A valine juts from a helix on the target, with side chains from two of the binder's helices gathered around it. The target is a LuxR-family two-component transcriptional regulator from Dyadobacter, and its partner is a 72-residue minibinder. Every structure and outcome here is computed, with each mutant judged at its predicted interface rather than measured.

Target sequence: MNALLIEDHAVVRMGMRLVIREVFQHAAVFESEDFNDGLRIVQEKPIDLVVLDIHLPGGQDVKMIDMIKSIRRETKILIFSGLPEDKYALKYVQAGADGYLSKRSDPEMYGEAVLAVVNDKKYLSEVVREQLVTQLPQNYNKIKRKKWIGLTDRELEISRLLIRGLWTKEIATQLELKLSTVSTFKKKIFQKCGVTSSIELSKIIDDVAAPGY

Starting binder: PSEDERRVAAGARQDLANLRQAVKDSGGAITRKEENERLDEIFTKYLGIMDELGLSTKMKFYVFQFFFEYFQ

Predicted starting complex, target first:
């Protein structure tokens, strides 16, 4: 089994090498500090697994997944990221990643994720599975979203804070509003947007600012 | 967790905290390259200690997570 680690921190690569060799004792483990060098290695070697950090020098967000798969369709891609799984994992899995592993996951899950992905199984946490089940198709597109929503300037301001993960109390403090006032705005925003959560709201509001990067 | 596991975890966390403070106190004299080299040395040190103590692979992955905390 041939693995490639694309990660700019040597200590992180050292740790992931240990994980991969624990699961596949004789794995050949290749390493790269940036995406372009990693892509060259995929071209030159029969890579079975890429462990990819998405915050890299030369990184291109979800396009990195397609670029690797275009060179070698059978290559498995495990995302290994410090980014919030509940916000980012679905995006990469829908783009074709074979798994998403948070750097903050229980250490027991590291080897399990590597094994699952190499054995042609998707590695999805329970959080990501719940997002897939509860994610309703938004009946908006980016253009209709602006017209249909009709948010006031204040509602838009509060929407952006909600999407950033601020709690109602933090929003109230920052905007010098009563907590009850922010709760009322939140209800109106969710009703106008046809959503039930801040995760769903994020898919609608921030498309012009490069949503999800 | 065993007493050896607790001592390794505490030692690794302390060494990382000391490095972070030394980098801060240096006012830029410790470069990113030097910082990364010292991180590699700390990780290698504790891998060696864990091997000598016969600690599990789970413990190695647990200590590995402390290095993610360092970068955040």

That valine is V11. Along with target M14, G15, L18 and V19, it forms a largely nonpolar surface, beside Y110 and a loop carrying K103. The binder faces this site with helices 2 and 3. All mutations are in the binder, each made on the best design so far and compared with it.

If the binder carried L47Y, would its predicted binding get stronger?

Result: No, it is predicted to weaken. In helix 2, L47 rests against target L18. With tyrosine there, the binder cannot be placed reliably, perhaps because the ring needs too much room.

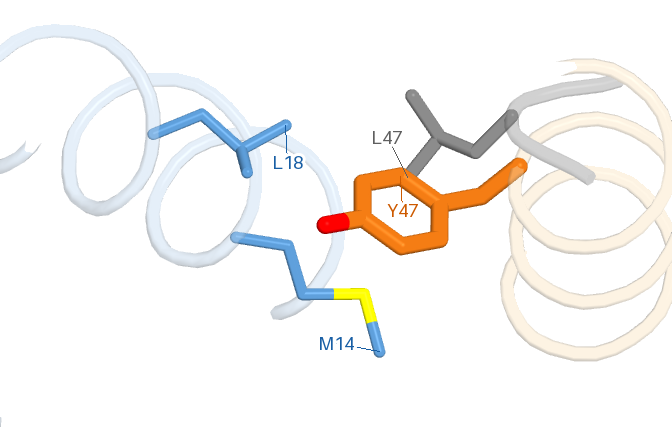
L47Y near target M14 and L18, with the old side chain gray, the new one orange and target residues blue. Each close-up shows one of several predicted models, with close polar atoms joined by dashes; the discussion ignores those that don't recur across predictions.

Is the version with L47W and T57E a better binder than the starting design?

Result: No, it is modelled as a poorer one. Originally, L47 meets target L18, and T57 in helix 3 hydrogen-bonds to target E22. The mutant has no trustworthy arrangement to inspect. Crowding by tryptophan and repulsion between glutamates are both plausible causes.

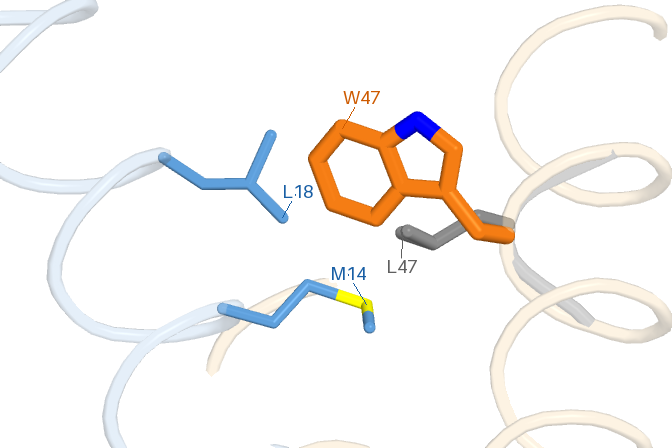
L47W near target M14 and L18, with the mutant laid onto the earlier design's pose.

Verdict on F71L?

Result: Beneficial, by prediction. Near the end of helix 3, F71 touches target H9, V11 and V12, whereas leucine reaches only H9. The contacts alone don't explain the gain. F71L is carried forward.

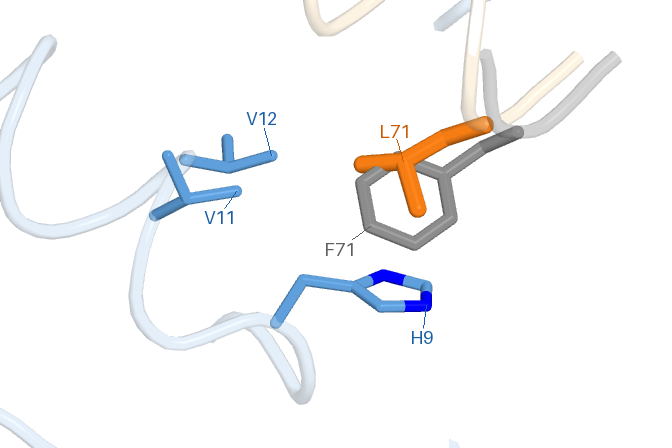
F71L beside target H9, V11 and V12.

Would adding D40V strengthen predicted binding?

Result: Yes, it is predicted to get much stronger. In helix 2, D40 hydrogen-bonds to the backbone of target V11 and touches M14. Valine gives up that bond and nestles against A10 and V11. This greasy patch probably prefers a hydrocarbon to a carboxylate, which is costly to pull out of water. D40V joins F71L in the best design so far.

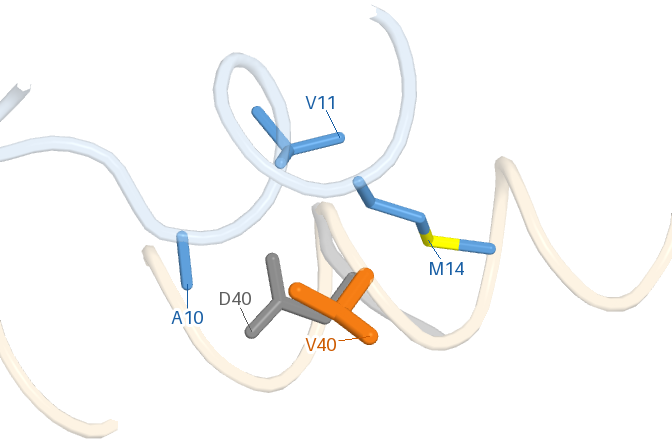
D40V beside target A10, V11 and M14.

Do F68D and L71Q together make a better binder?

Result: No, the prediction is a far poorer one. In helix 3, F68 lies against target V12, F80 and K103. Aspartate keeps only K103, forming a salt bridge with it. Glutamine at 71 retains target H9 and adds V11, while binder F64 loses target M16. Bringing polar groups to a nonpolar surface may cost more than the salt bridge repays, though neither mutation is tested alone.

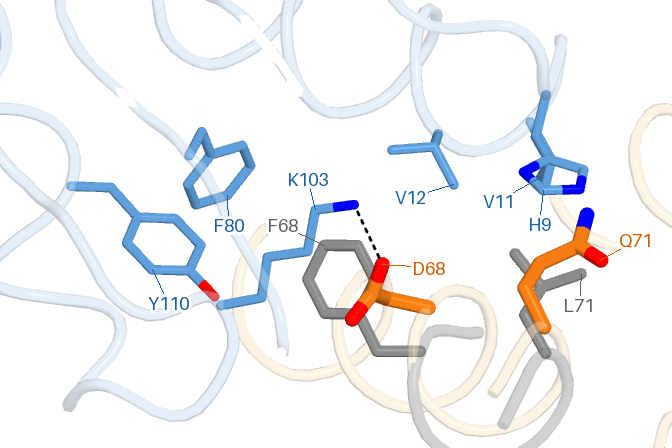
F68D and L71Q with target H9, V11, V12, F80, K103 and Y110.

What is the verdict on L39F?

Result: Strongly detrimental in the model. L39 in helix 2 leans on target V11, and with phenylalanine the binder finds no dependable placement. The space may be too tight for a rigid ring.

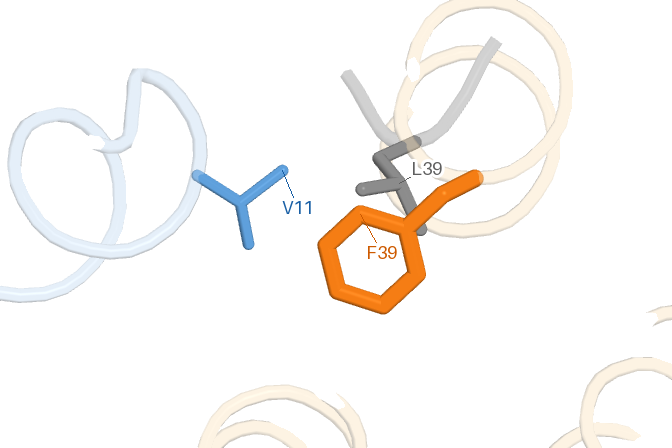
L39F beside target V11.

If the binder carried L39S and Q65N, would it be expected to bind more tightly?

Result: No, predicted binding weakens sharply. Serine barely grazes target V11, where leucine made good contact. In helix 3, Q65 hydrogen-bonds to target Y110 and the backbone of K103 and S105. The shorter asparagine keeps the Y110 bond and contact with P107 but loses the backbone bonds, and binder F61 slips off Y110. Either mutation could be responsible, or both.

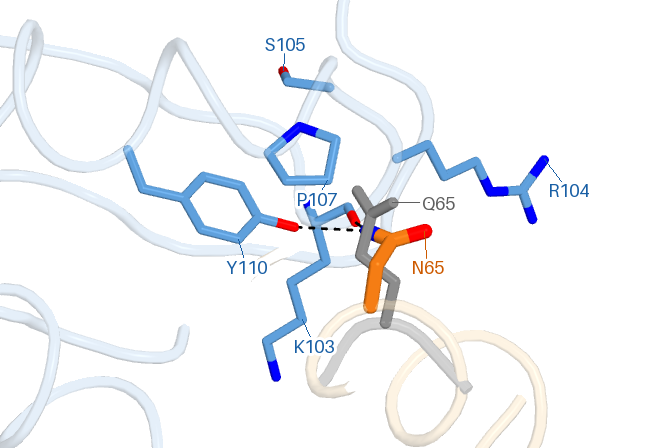
Q65N with target K103, R104, S105, P107 and Y110.

Is the F64S mutant better than the best design so far?

Result: No, they are predicted to be on par. In helix 3, F64 covers target V12, G15, M16 and Y110, while serine only brushes G15 and L18. Binder K60 also loses target L18, and F61 and Q65 lose their packing against Y110. New contacts from binder V40 to target M14 and binder L47 to target L18 may compensate. F64 stays.

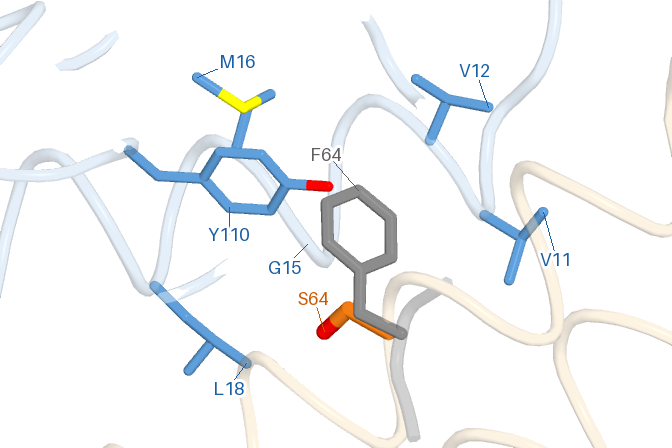
F64S with target V11, V12, G15, M16, L18 and Y110.

Verdict on Q65Y?

Result: Detrimental, as computed. Tyrosine lies against target R104 and P107 but makes none of glutamine's hydrogen bonds. Binder V40 gains target M14, and binder F61 loses Y110. Taken with the asparagine mutant, this suggests that glutamine has the reach and bonding geometry to suit the loop's backbone.

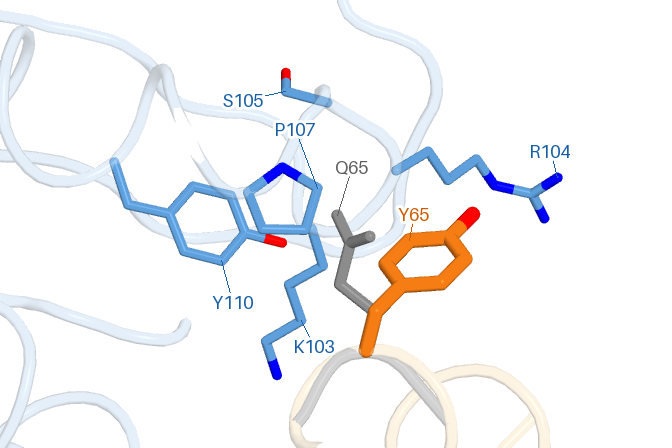
Q65Y with target K103, R104, S105, P107 and Y110, the old binder laid onto the new pose.

Would Y62N and F64E together strengthen predicted binding?

Result: No, it is expected to weaken greatly. Position 62 in helix 3 hardly reaches target P107 before or after. Glutamate at 64 keeps only G15 of the ring's former partners. Target L18 trades binder K60 and F61 for F43 and L47, and binder Q65 stops packing against Y110. Since serine is tolerated at 64, a charge on this nonpolar surface seems a likelier problem than the missing ring, although Y62N may contribute.

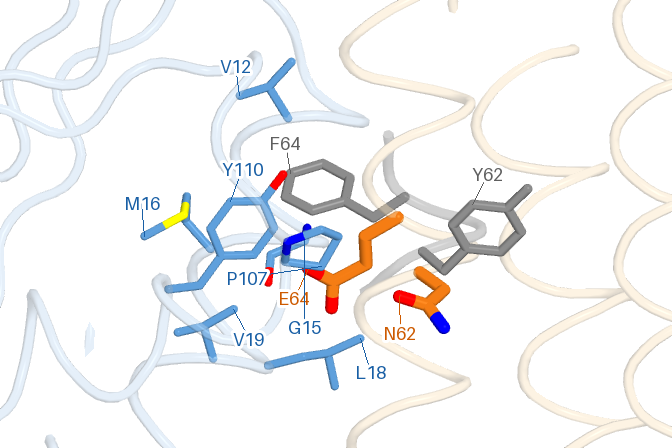
F64E and Y62N with target V12, G15, M16, L18, V19, P107 and Y110.

Is the version carrying F43W and L71H a better binder?

Result: No, it is predicted to be far poorer. In helix 2, F43 sits on target V11, M14 and G15, and tryptophan exchanges G15 for L18. Histidine at 71 touches target H9 just as leucine does, and binder V40 gains M14. These modest shifts don't account for so large a drop.

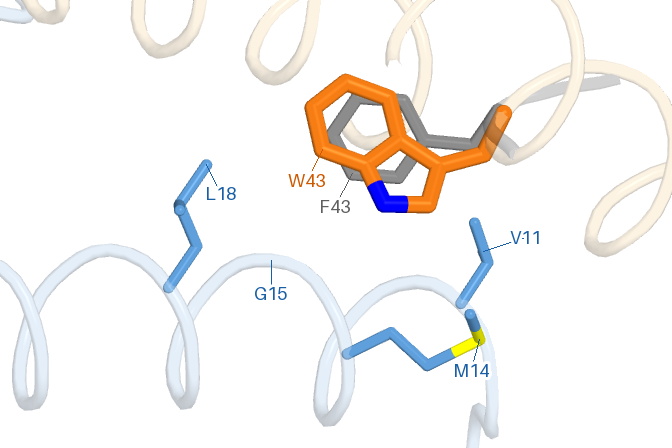
F43W with target V11, M14, G15 and L18.

What is the verdict on V40I?

Result: Neutral in the prediction. Both side chains contact target A10 and V11, so the extra carbon apparently adds little. Valine stays.

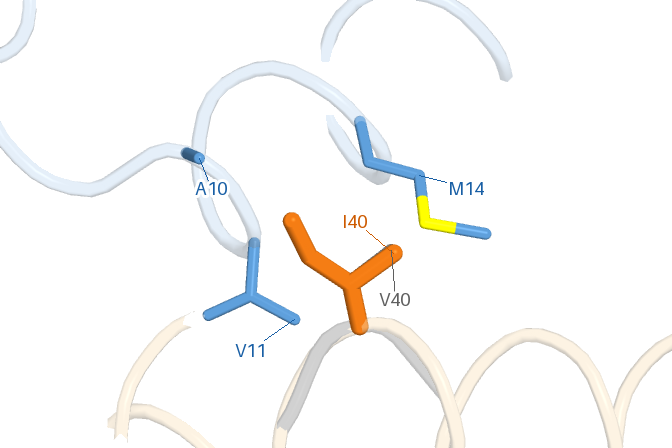
V40I with target A10, V11 and M14, the old binder laid onto the new pose.

If the binder carried K60L, would its modelled binding get stronger?

Result: No, it is predicted to weaken instead. Lysine and leucine both reach target L18 from helix 3. Binder L47 gains contact with L18, but binder T57 loses its hydrogen bond to target E22. The helix may sit a little differently, though the contacts give no firm explanation.

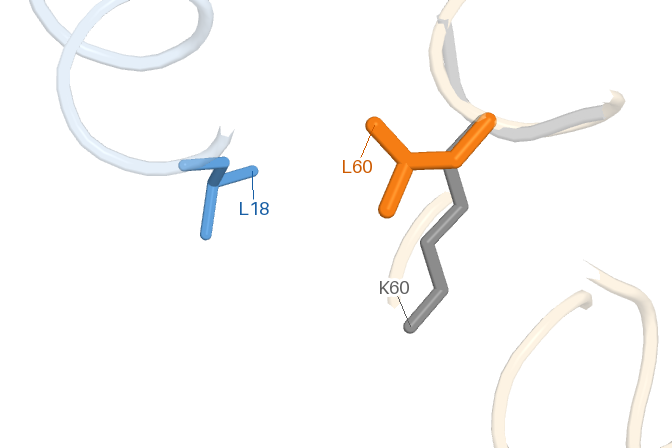
K60L beside target L18, the old binder laid onto the new pose.

Does Y62F make a better binder than the best design so far?

Result: No, the two are computed to be about equal. Phenylalanine settles against target P107, which tyrosine only skims. The hydroxyl seems to matter little here, and Y62 stays.

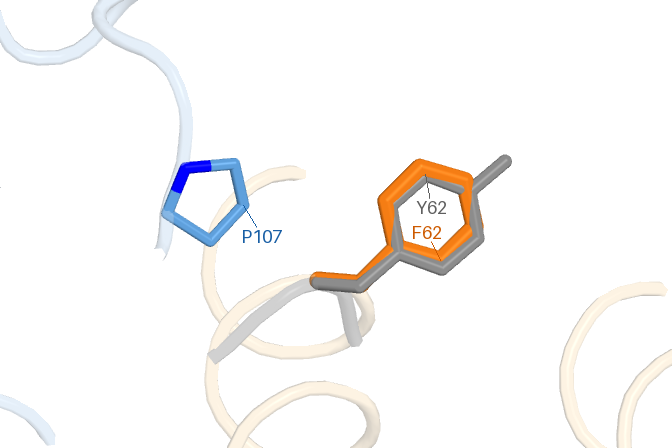
Y62F beside target P107.

Verdict on F61I with F68V?

Result: Beneficial, by prediction. In helix 3, F61 spans target L18, V19, E22, P107 and Y110, while isoleucine touches only V19. Valine at 68 keeps target K103 and gives up V12 and F80. Binder T57 loses its hydrogen bond to E22, and binder K58 its packing and salt bridge with E108. In return, binder V40, F43 and Q72 gain target M14, L18 and K103, respectively. Smaller nonpolar side chains may let the helices settle more comfortably, but the credit belongs to the pair. Both are kept.

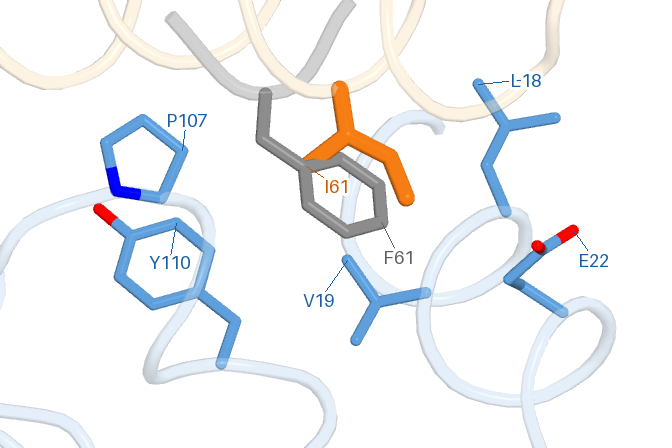
F61I with target L18, V19, E22, P107 and Y110.

The best design overall carries D40V, F61I, F68V and F71L. Its interface is modelled with confidence, and it is predicted to bind far better than the start.

Final binder: PSEDERRVAAGARQDLANLRQAVKDSGGAITRKEENERLVEIFTKYLGIMDELGLSTKMKIYVFQFFVEYLQ

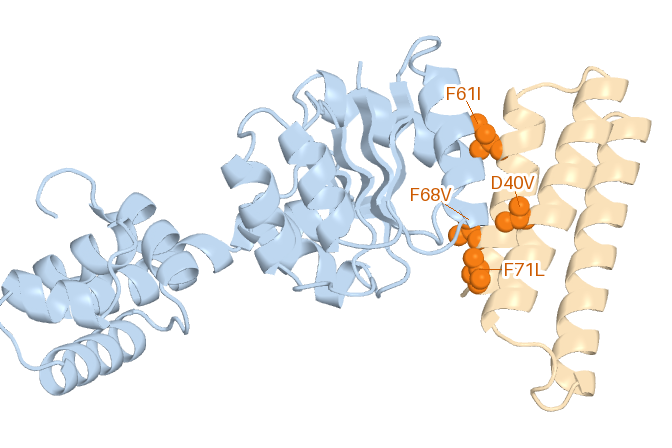
The final complex, with the target pale blue, the binder pale orange and side chains that differ from the start as orange spheres.

So what does this target want? The predictions favor nonpolar cover around its V11, supplied by binder L39, F43, F67 and valine or isoleucine at 40. Along helix 3, they favor moderately sized hydrocarbons: L71 against target H9, and the I61 and V68 pair against V19 and K103. Binder F64 covers the area around target G15, though serine does about as well. The preferred polar anchor is binder Q65, bonded to target Y110 and the backbone of K103.

The predictions argue against aromatic rings at binder positions 39 and 47, aspartate at 40, leucine at 60 and replacing Q65. With less certainty, because the mutations come in pairs, they also discourage acidic residues at 57, 64 and 68, serine at 39, tryptophan at 43 and polar residues at 71.